Designing a minibinder for a putative pterin-4-alpha-carbinolamine dehydratase

The target is a putative bacterial pterin-4-alpha-carbinolamine dehydratase.

Target sequence: MTYDKLDESGIAQELETVDGWAIEGGALTKQFGFERYKDGLVFAGAVGFAADELNHHPDLFVGYGKVRVSMVTHDAGGGLTAFDFELARRIDRLGK

Starting binder sequence: GKKIIEVSINVFRIGDSIPLVIVLFMDSSGNIILMSKDLAEEFLGEKIKLDKDLRKTADEVVEVLKKKGYKILSSEIKETENKVSADLIIE

This is the structural model for those sequences.
Amino acid sequence: MTYDKLDESGIAQELETVDGWAIEGGALTKQFGFERYKDGLVFAGAVGFAADELNHHPDLFVGYGKVRVSMVTHDAGGGLTAFDFELARRIDRLGK
Amino acid sequence: GKKIIEVSINVFRIGDSIPLVIVLFMDSSGNIILMSKDLAEEFLGEKIKLDKDLRKTADEVVEVLKKKGYKILSSEIKETENKVSADLIIE
């Protein structure tokens, strides 16, 4: 994986590898729903540990029964890179 | 003072390697503390033996809690392809 900014074609290809993610304001974003507040907290914590493992960190917004995950690669001028999509794939597996 | 009244054990399959363990502790005032495996081991004073079988890993955490002196009143276990959770009510 590289820190090279993906172009539109690269982003379209990578979006096929993830489930339910969208580009919102330039950021790769998905909201996850949870029956209980504590399930969302545990999920957010697990995302944090996965982010540390990949050394790539999203923004997390924890609400009641929901967690929104949003990421960009700041070192690529705020664009998206392969790292954003690799983390998204790992996060999708946590939500299963 | 404030005592732990609930523990939620969460064991995740991330890939082909060892699982990720998150332990949530809730006290009688509603404060919540999330701990990774390493922090939970430090807090509980015992090592947590990991197994690729997520349920065995969760069971190991339960045994560590019992060794620390927690008296478990009830448990609810849920299993999916990539996660085992055990929700414990503590005396």

Every structure and outcome here is computed, with nothing measured in a lab.

Q: True or false: changing the binder's Phe12→Pro, Leu24→Ile and Asp87→Asn weakens predicted binding.

A: True, it becomes far weaker, and the starting design remains the current lead. The variant cannot be placed reliably on the target. Originally, Phe12 lies against the target's Val42, Ala46 and Leu94, Leu24 meets its Lys38 and Val42, and Asp87 forms a salt bridge with its Arg36. Proline may disrupt the first strand, and asparagine lacks the charge for that bridge.

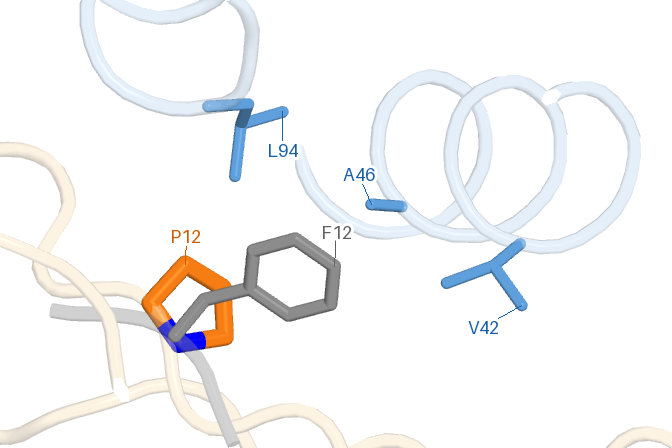
Phe12→Pro by the target's Val42, Ala46 and Leu94, with the old side chain gray, the new one orange and target residues blue. Dashes in these pictures mark polar contacts in a single prediction; the text follows the consensus of the predictions, so the two can differ.

Q: Is the binder variant with Ile14→Asp and Leu34→Met predicted to bind more strongly?

A: No, it appears to bind more weakly, with no dependable binding position. In the current lead, the backbone of loop residue Ile14 hydrogen-bonds to the target's Arg93, while Leu34, on the third strand, covers the target's Leu41 and Val42. A charged loop residue or a more flexible methionine could unsettle either site.

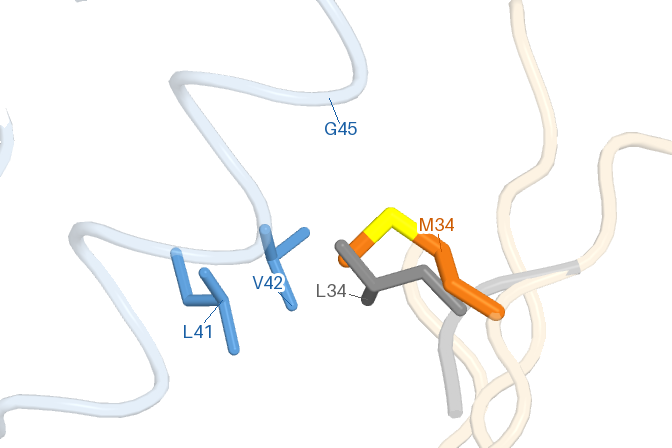
Leu34→Met beside the target's Leu41, Val42 and Gly45.

Q: Do the binder changes Leu20→Lys and Leu50→Ile improve the modelled fit with the target?

A: Yes, predicted binding improves, and this becomes the current lead. On the second strand, Leu20 touched the target's Ala46 and Phe49. Lysine keeps the Phe49 contact, plausibly through its long hydrocarbon stem, while binder position 50 stays off the interface. The binder's Ile14, Ile22 and Asn82 also gain contacts with the target's Leu94, Gly45 and Lys96 backbone, respectively, suggesting a broader resettling.

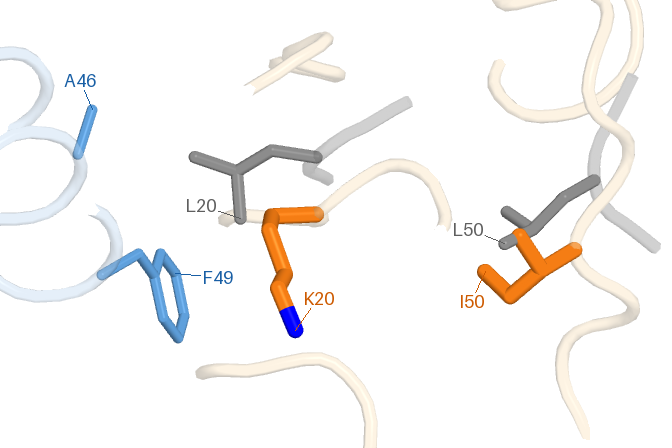
Leu20→Lys and Leu50→Ile, with the target's Ala46 and Phe49.

Q: Ile14→Thr and Ser17→Lys in the binder: good idea or bad idea for predicted binding?

A: Bad idea; modelled binding drops. Ile14 sits against the target's Ala50 and Leu94. Threonine keeps Ala50 and hydrogen-bonds to the target's Glu53, but gives up Leu94. Lys17 only grazes Glu53, where serine made a hydrogen bond. The binder's Lys20 gains a salt bridge to Glu53, which apparently cannot make up for the losses.

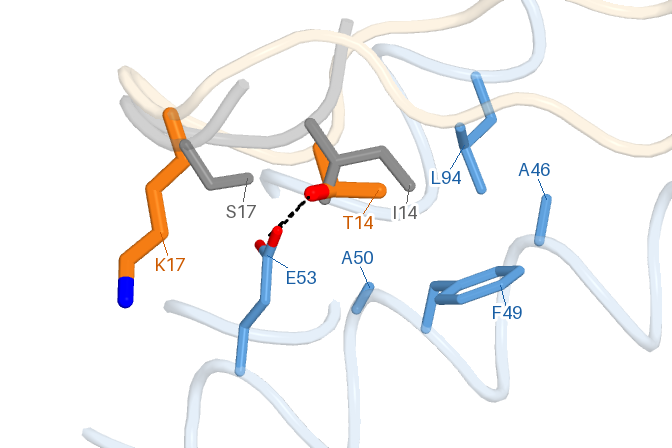
Ile14→Thr and Ser17→Lys near the target's Phe49, Ala50, Glu53 and Leu94.

Q: True or false: Glu6→Lys, Lys20→Asn and Lys83→Arg make the binder a weaker one in the prediction.

A: True, it is predicted to be much weaker, and its placement is uncertain. Glu6, on the first strand, pairs with the target's Lys38, so lysine there would turn attraction into repulsion. Asparagine also shortens the stem that Lys20 lays against the target's Phe49. The binder's Lys83 has no lasting contact to lose.

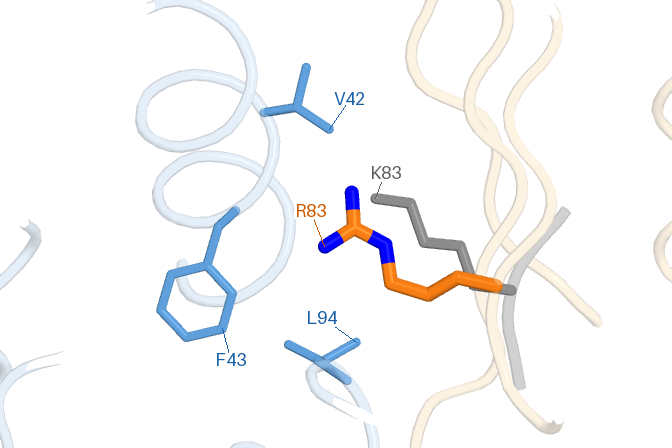
Lys83→Arg, shown with the target's Val42, Phe43 and Leu94.

Q: Is the binder with Ile14→Ala, Lys20→Leu and Leu34→Val expected to bind more strongly?

A: No, it appears far weaker and finds no convincing position. Ile14 and Leu34 both shrink, probably pulling back from the target's Ala50, Leu94 and Leu41. Position 20 merely returns to its starting leucine, which could already reach the target's Phe49, so the smaller side chains are likelier suspects.

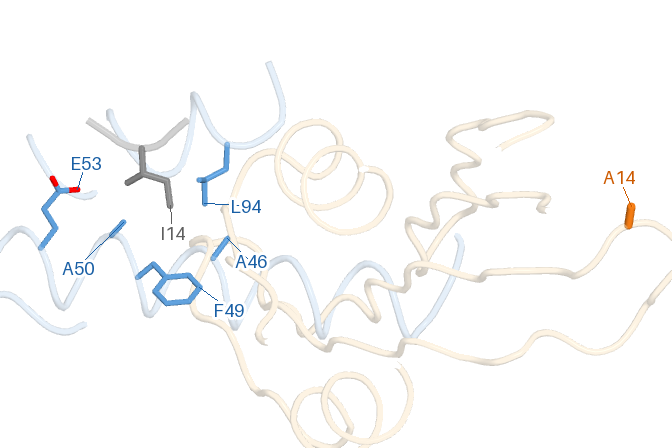
Ile14→Ala, laid onto the earlier design's pose, near the target's Phe49, Ala50 and Leu94.

Q: Do the binder changes Glu6→Leu, Leu34→Ile and Glu81→Asp improve predicted complementarity?

A: No, modelled binding worsens sharply, leaving no trustworthy arrangement to inspect. Leucine cannot reproduce Glu6's salt bridge with the target's Lys38, and isoleucine reshapes the side chain meeting its Leu41. The binder's Glu81 holds the target's Lys96 backbone to backbone, which aspartate could in principle also do.

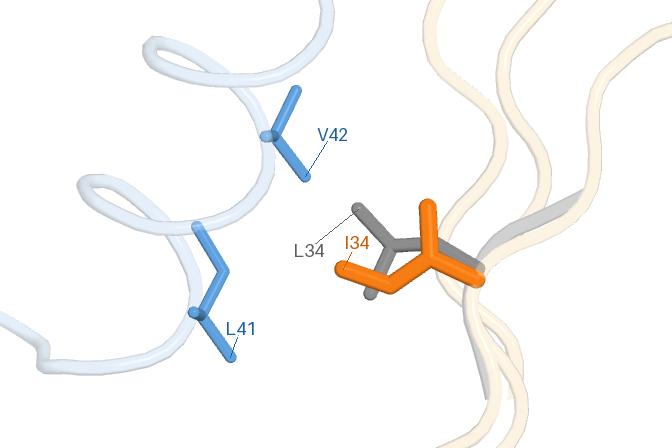
Leu34→Ile next to the target's Leu41 and Val42.

Q: How about Asn10→Trp and Ile22→Leu in the binder: good or bad for predicted binding?

A: Bad; expected affinity falls. Tryptophan extends first-strand position 10 from the target's Val42 to its Phe43 and Ala46. Leu22 adds Val42 to isoleucine's contacts with the target's Gly45, Ala46 and Phe49. However, the binder's Phe12, Ile14 and Leu34 lose the target's Val42, Leu94 and Leu41, respectively. The added bulk may displace useful neighbours.

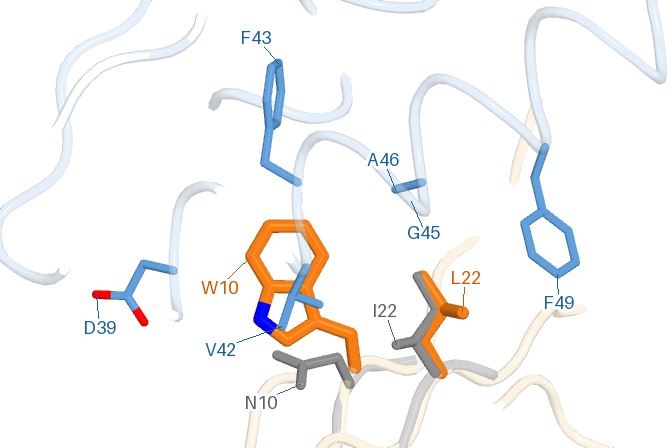
Ile22→Leu and Asn10→Trp against the target's Val42, Phe43, Ala46 and Phe49.

Q: True or false: the binder changes Phe12→Ile, Gly15→Asn and Val21→Tyr weaken modelled binding.

A: True, it is predicted to fall steeply. Ile12 keeps the target's Ala46 but loses its Val42, which the larger ring reached. Asn15 gains a hydrogen bond to the target's Glu53, and Tyr21 only brushes its Phe49, as valine did. Thinner hydrophobic coverage at position 12 is a plausible cost.

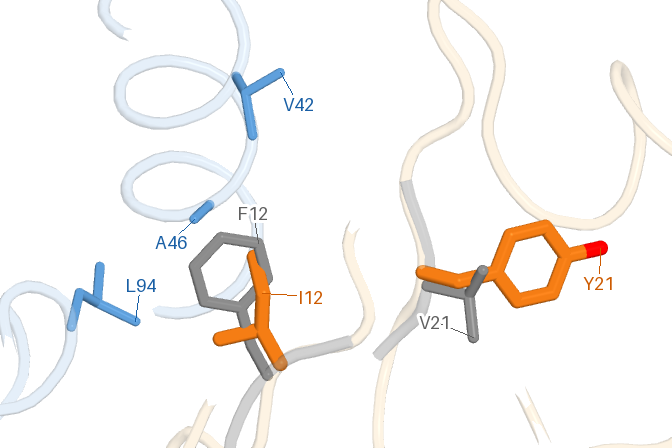
Phe12→Ile and Val21→Tyr, with the target's Val42, Ala46 and Leu94.

Q: Is the binder carrying Gly15→Glu, Met26→Gln and Lys83→Arg predicted to bind more strongly?

A: Yes, it appears to, and it becomes the current lead. Gly15 hardly reached the target, whereas glutamate lies along the target's Arg90 and forms a salt bridge with its Arg93. These positive neighbours may offset the target's nearby Glu86. Gln26 skims the target's Lys38, and Arg83 now meets its Gly95. Arg83 also appeared in a much poorer variant, so it is no guarantee of improvement.

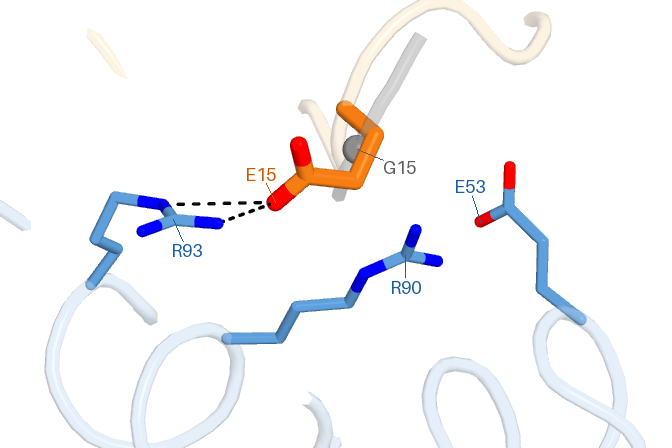
Gly15→Glu among the target's Glu53, Arg90 and Arg93.

Q: Do Glu6→Gln and Asp87→Glu give the binder a better modelled fit?

A: No, predicted binding worsens. Gln6 trades the salt bridge with the target's Lys38 for a hydrogen bond. On the fifth strand, Glu87 keeps the bridge to the target's Arg36, but its longer side chain approaches the negative charge of the target's Asp39. The binder's Thr80 and Arg83 also lose the target's Gly95. Both charge and reach seem to matter.

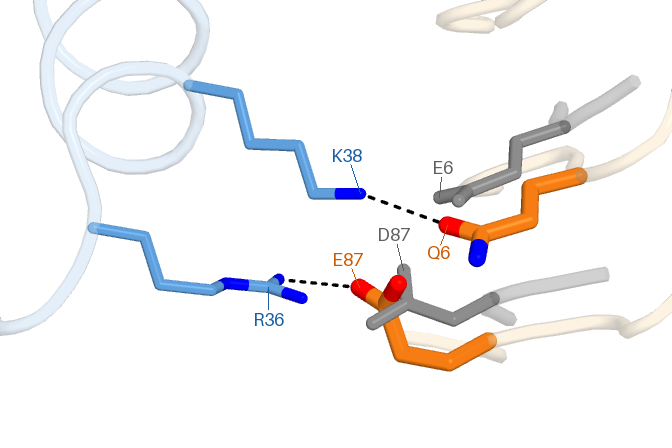
Asp87→Glu and Glu6→Gln by the target's Arg36 and Lys38.

Q: Phe12→Glu with Ser17→Thr in the binder: a good or bad idea, going by the prediction?

A: A bad one; predicted binding drops heavily. Glu12 touches the target's Ala46 but loses its Val42, and brings a charge to a hydrophobic surface that probably cannot accommodate it. Thr17 rests against the target's Glu53 without serine's hydrogen bond.

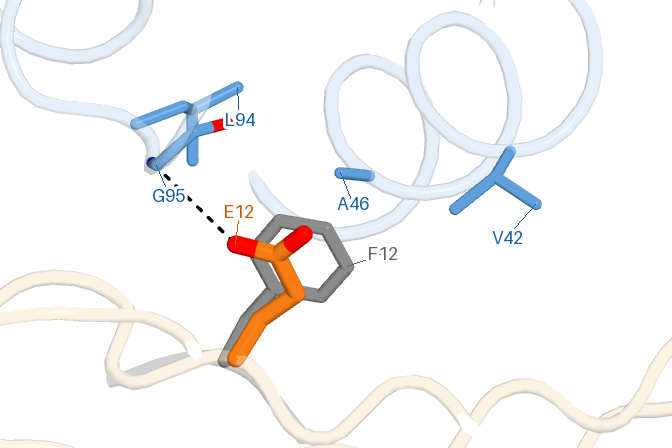
Phe12→Glu facing the target's Val42, Ala46 and Leu94.

Q: True or false: Thr80→Trp and Asn82→Val weaken the binder's predicted hold.

A: True, it is predicted to be far weaker. Thr80 and Asn82 grip the end of the target chain, with hydrogen bonds to the backbone of its Arg93, Gly95 and Lys96. Trp80 leans on Arg93 instead, and Val82 makes no lasting contact. The binder's Asp87 also loses its bridge to the target's Arg36. Small polar side chains seem better suited to this exposed backbone.

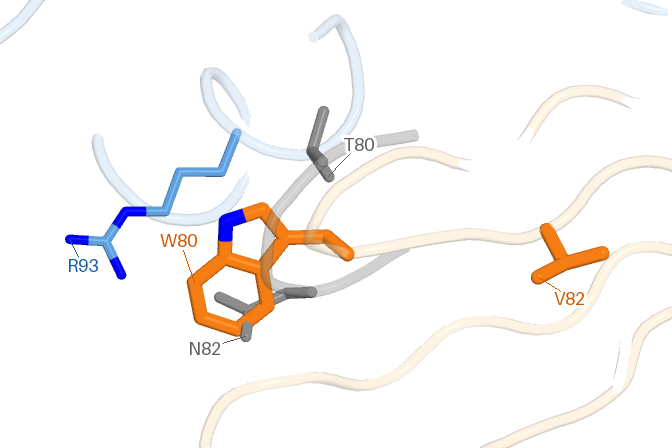
Asn82→Val and Thr80→Trp near the target's Arg93, with the old binder laid onto the new pose.

Q: Is the binder with Glu42→Ile, Leu54→Ile and Ala86→Glu expected to bind more strongly?

A: Yes, it appears stronger and becomes the current lead. These positions, in the two helices and the fifth strand, make no sustained target contact before or after. The binder's Leu34 regains the target's Val42, and its Ser17 now rests against the target's Glu53 without a hydrogen bond. The contacts do not clearly explain the gain.

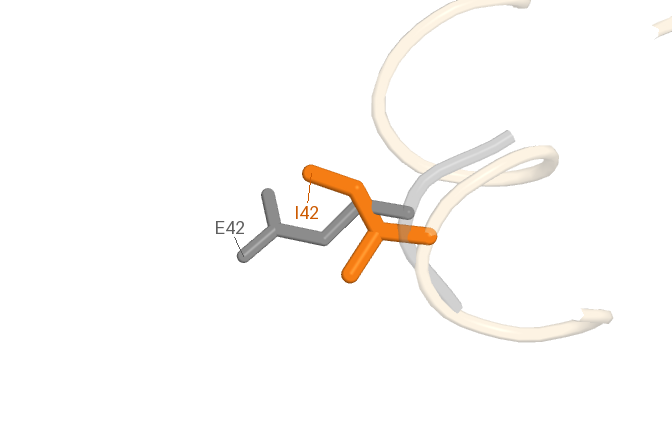
Glu42→Ile, with no target residue close enough to be drawn.

Q: Do the binder changes Asn10→Val, Phe12→Val and Glu81→Arg improve computed complementarity?

A: No, predicted binding worsens greatly. Val10 still meets the target's Val42, but Val12 leaves Val42 and Ala46 for the target's Leu94, which the binder's Ile14 loses. Arg81 gives up a faint contact with the target's Lys96, and neighbouring Thr80 lets go of the target's chain end. Again, a smaller residue seems a poor substitute for Phe12.

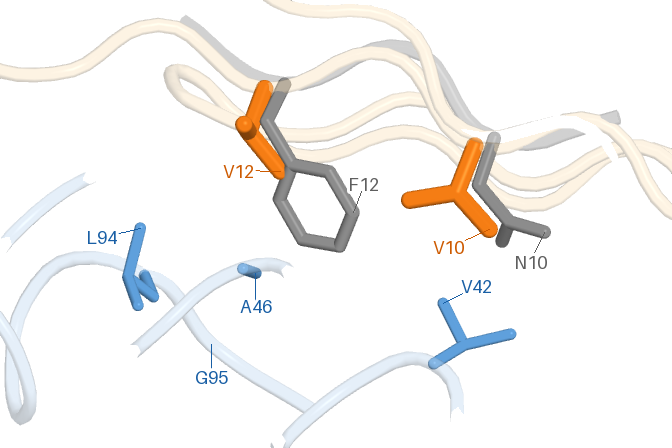
Phe12→Val and Asn10→Val by the target's Val42, Ala46 and Leu94.

Q: Asn10→Ser, Glu15→Asp and Leu24→Glu in the binder: good or bad for predicted affinity?

A: Bad; it is expected to drop a long way. Ser10 scarcely reaches the target's Val42, and the shorter Asp15 bridges to the target's Arg90 instead of Arg93. Glu24 still lies against the target's Lys38 but gains no salt bridge. The binder's Ile32 also loses the target's Leu41, so the damage may be spread across the interface.

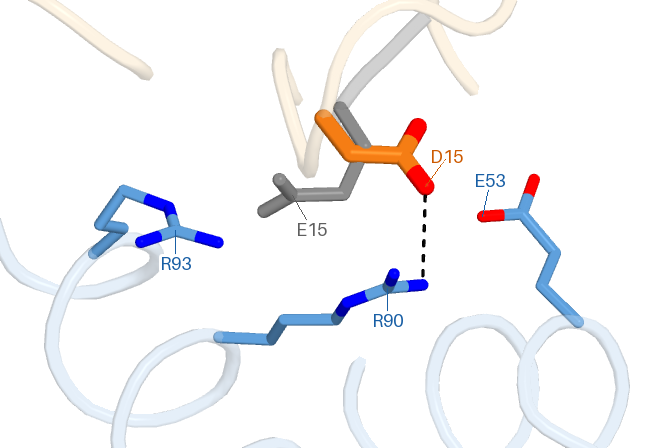
Glu15→Asp near the target's Glu53, Arg90 and Arg93.

Q: True or false: Ile14→Phe, Ser17→Asn and Ser36→Gly make the binder weaker in the model.

A: True, it is predicted to be much weaker. Phe14 keeps the target's Phe49, Ala50 and Leu94 and adds its Glu53, but Asn17 and Gly36 lose touch with the target. The binder's Asp16 comes close to Glu53, and its Lys20 loses a salt bridge to that residue. A rearranged loop may leave these charges less well matched.

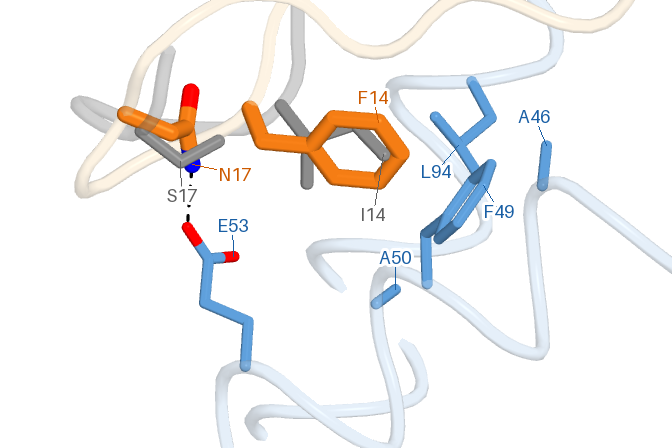
Ile14→Phe and Ser17→Asn near the target's Phe49, Ala50, Glu53 and Leu94.

Q: Is the binder with Glu6→Lys, Gln26→Asn and Asn82→Pro predicted to bind more strongly?

A: No, it appears far weaker and cannot be positioned with confidence. Lys6 would face the like charge of the target's Lys38, which Gln26 only skims. Proline has neither the backbone NH nor the side-chain amide that Asn82 offers for hydrogen bonding to the target's Lys96.

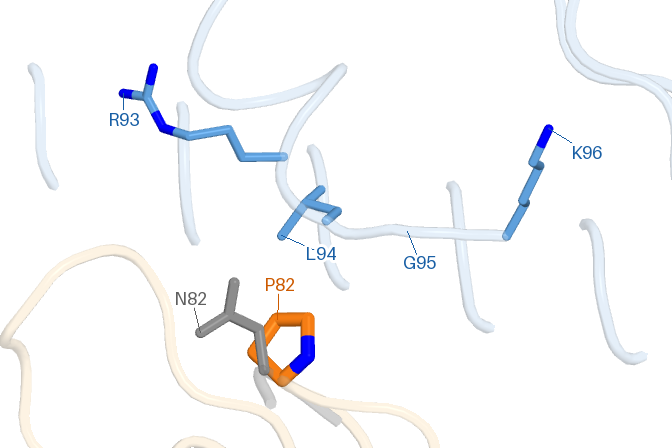
Asn82→Pro beside the target's Arg93, Leu94, Gly95 and Lys96.

The best design overall carries Gly15→Glu, Leu20→Lys, Met26→Gln, Glu42→Ile, Leu50→Ile, Leu54→Ile, Lys83→Arg and Ala86→Glu. It is predicted to bind far better than the start, with a confidently modelled interface.

Final binder sequence: GKKIIEVSINVFRIEDSIPKVIVLFQDSSGNIILMSKDLAEIFLGEKIKIDKDIRKTADEVVEVLKKKGYKILSSEIKETENRVSEDLIIE

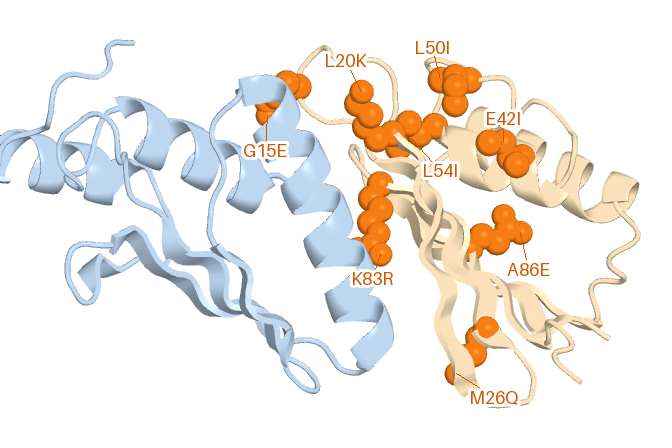
The whole final complex, with the target pale blue, the binder pale orange and side chains that differ from the start as orange spheres.

Because changes always came in groups, each position's preference is an inference. The predictions favor a hydrophobic binder face over the target's Leu41, Val42, Ala46, Phe49, Ala50 and Leu94. The binder supplies it with aromatic Phe12 and aliphatic Ile14, Ile22, Ile32 and Leu34, with Asn10 alongside.

Around that patch, they favor matched charges. The binder's Glu6, Glu15 and Asp87 pair with the target's Lys38, Arg93 and Arg36, respectively, while its Lys20 both lies against the target's Phe49 and pairs with Glu53. The binder's small polar Thr80 and Asn82 hold the target's backbone at Gly95 and Lys96.

The predictions argue against shrinking or charging the binder's Phe12, resizing Ile14, reshaping Leu34, removing the negative charge at position 6, or putting hydrophobic residues at 80 and 82. Extra bulk and new hydrogen bonds tend not to pay when established contacts are lost along the way.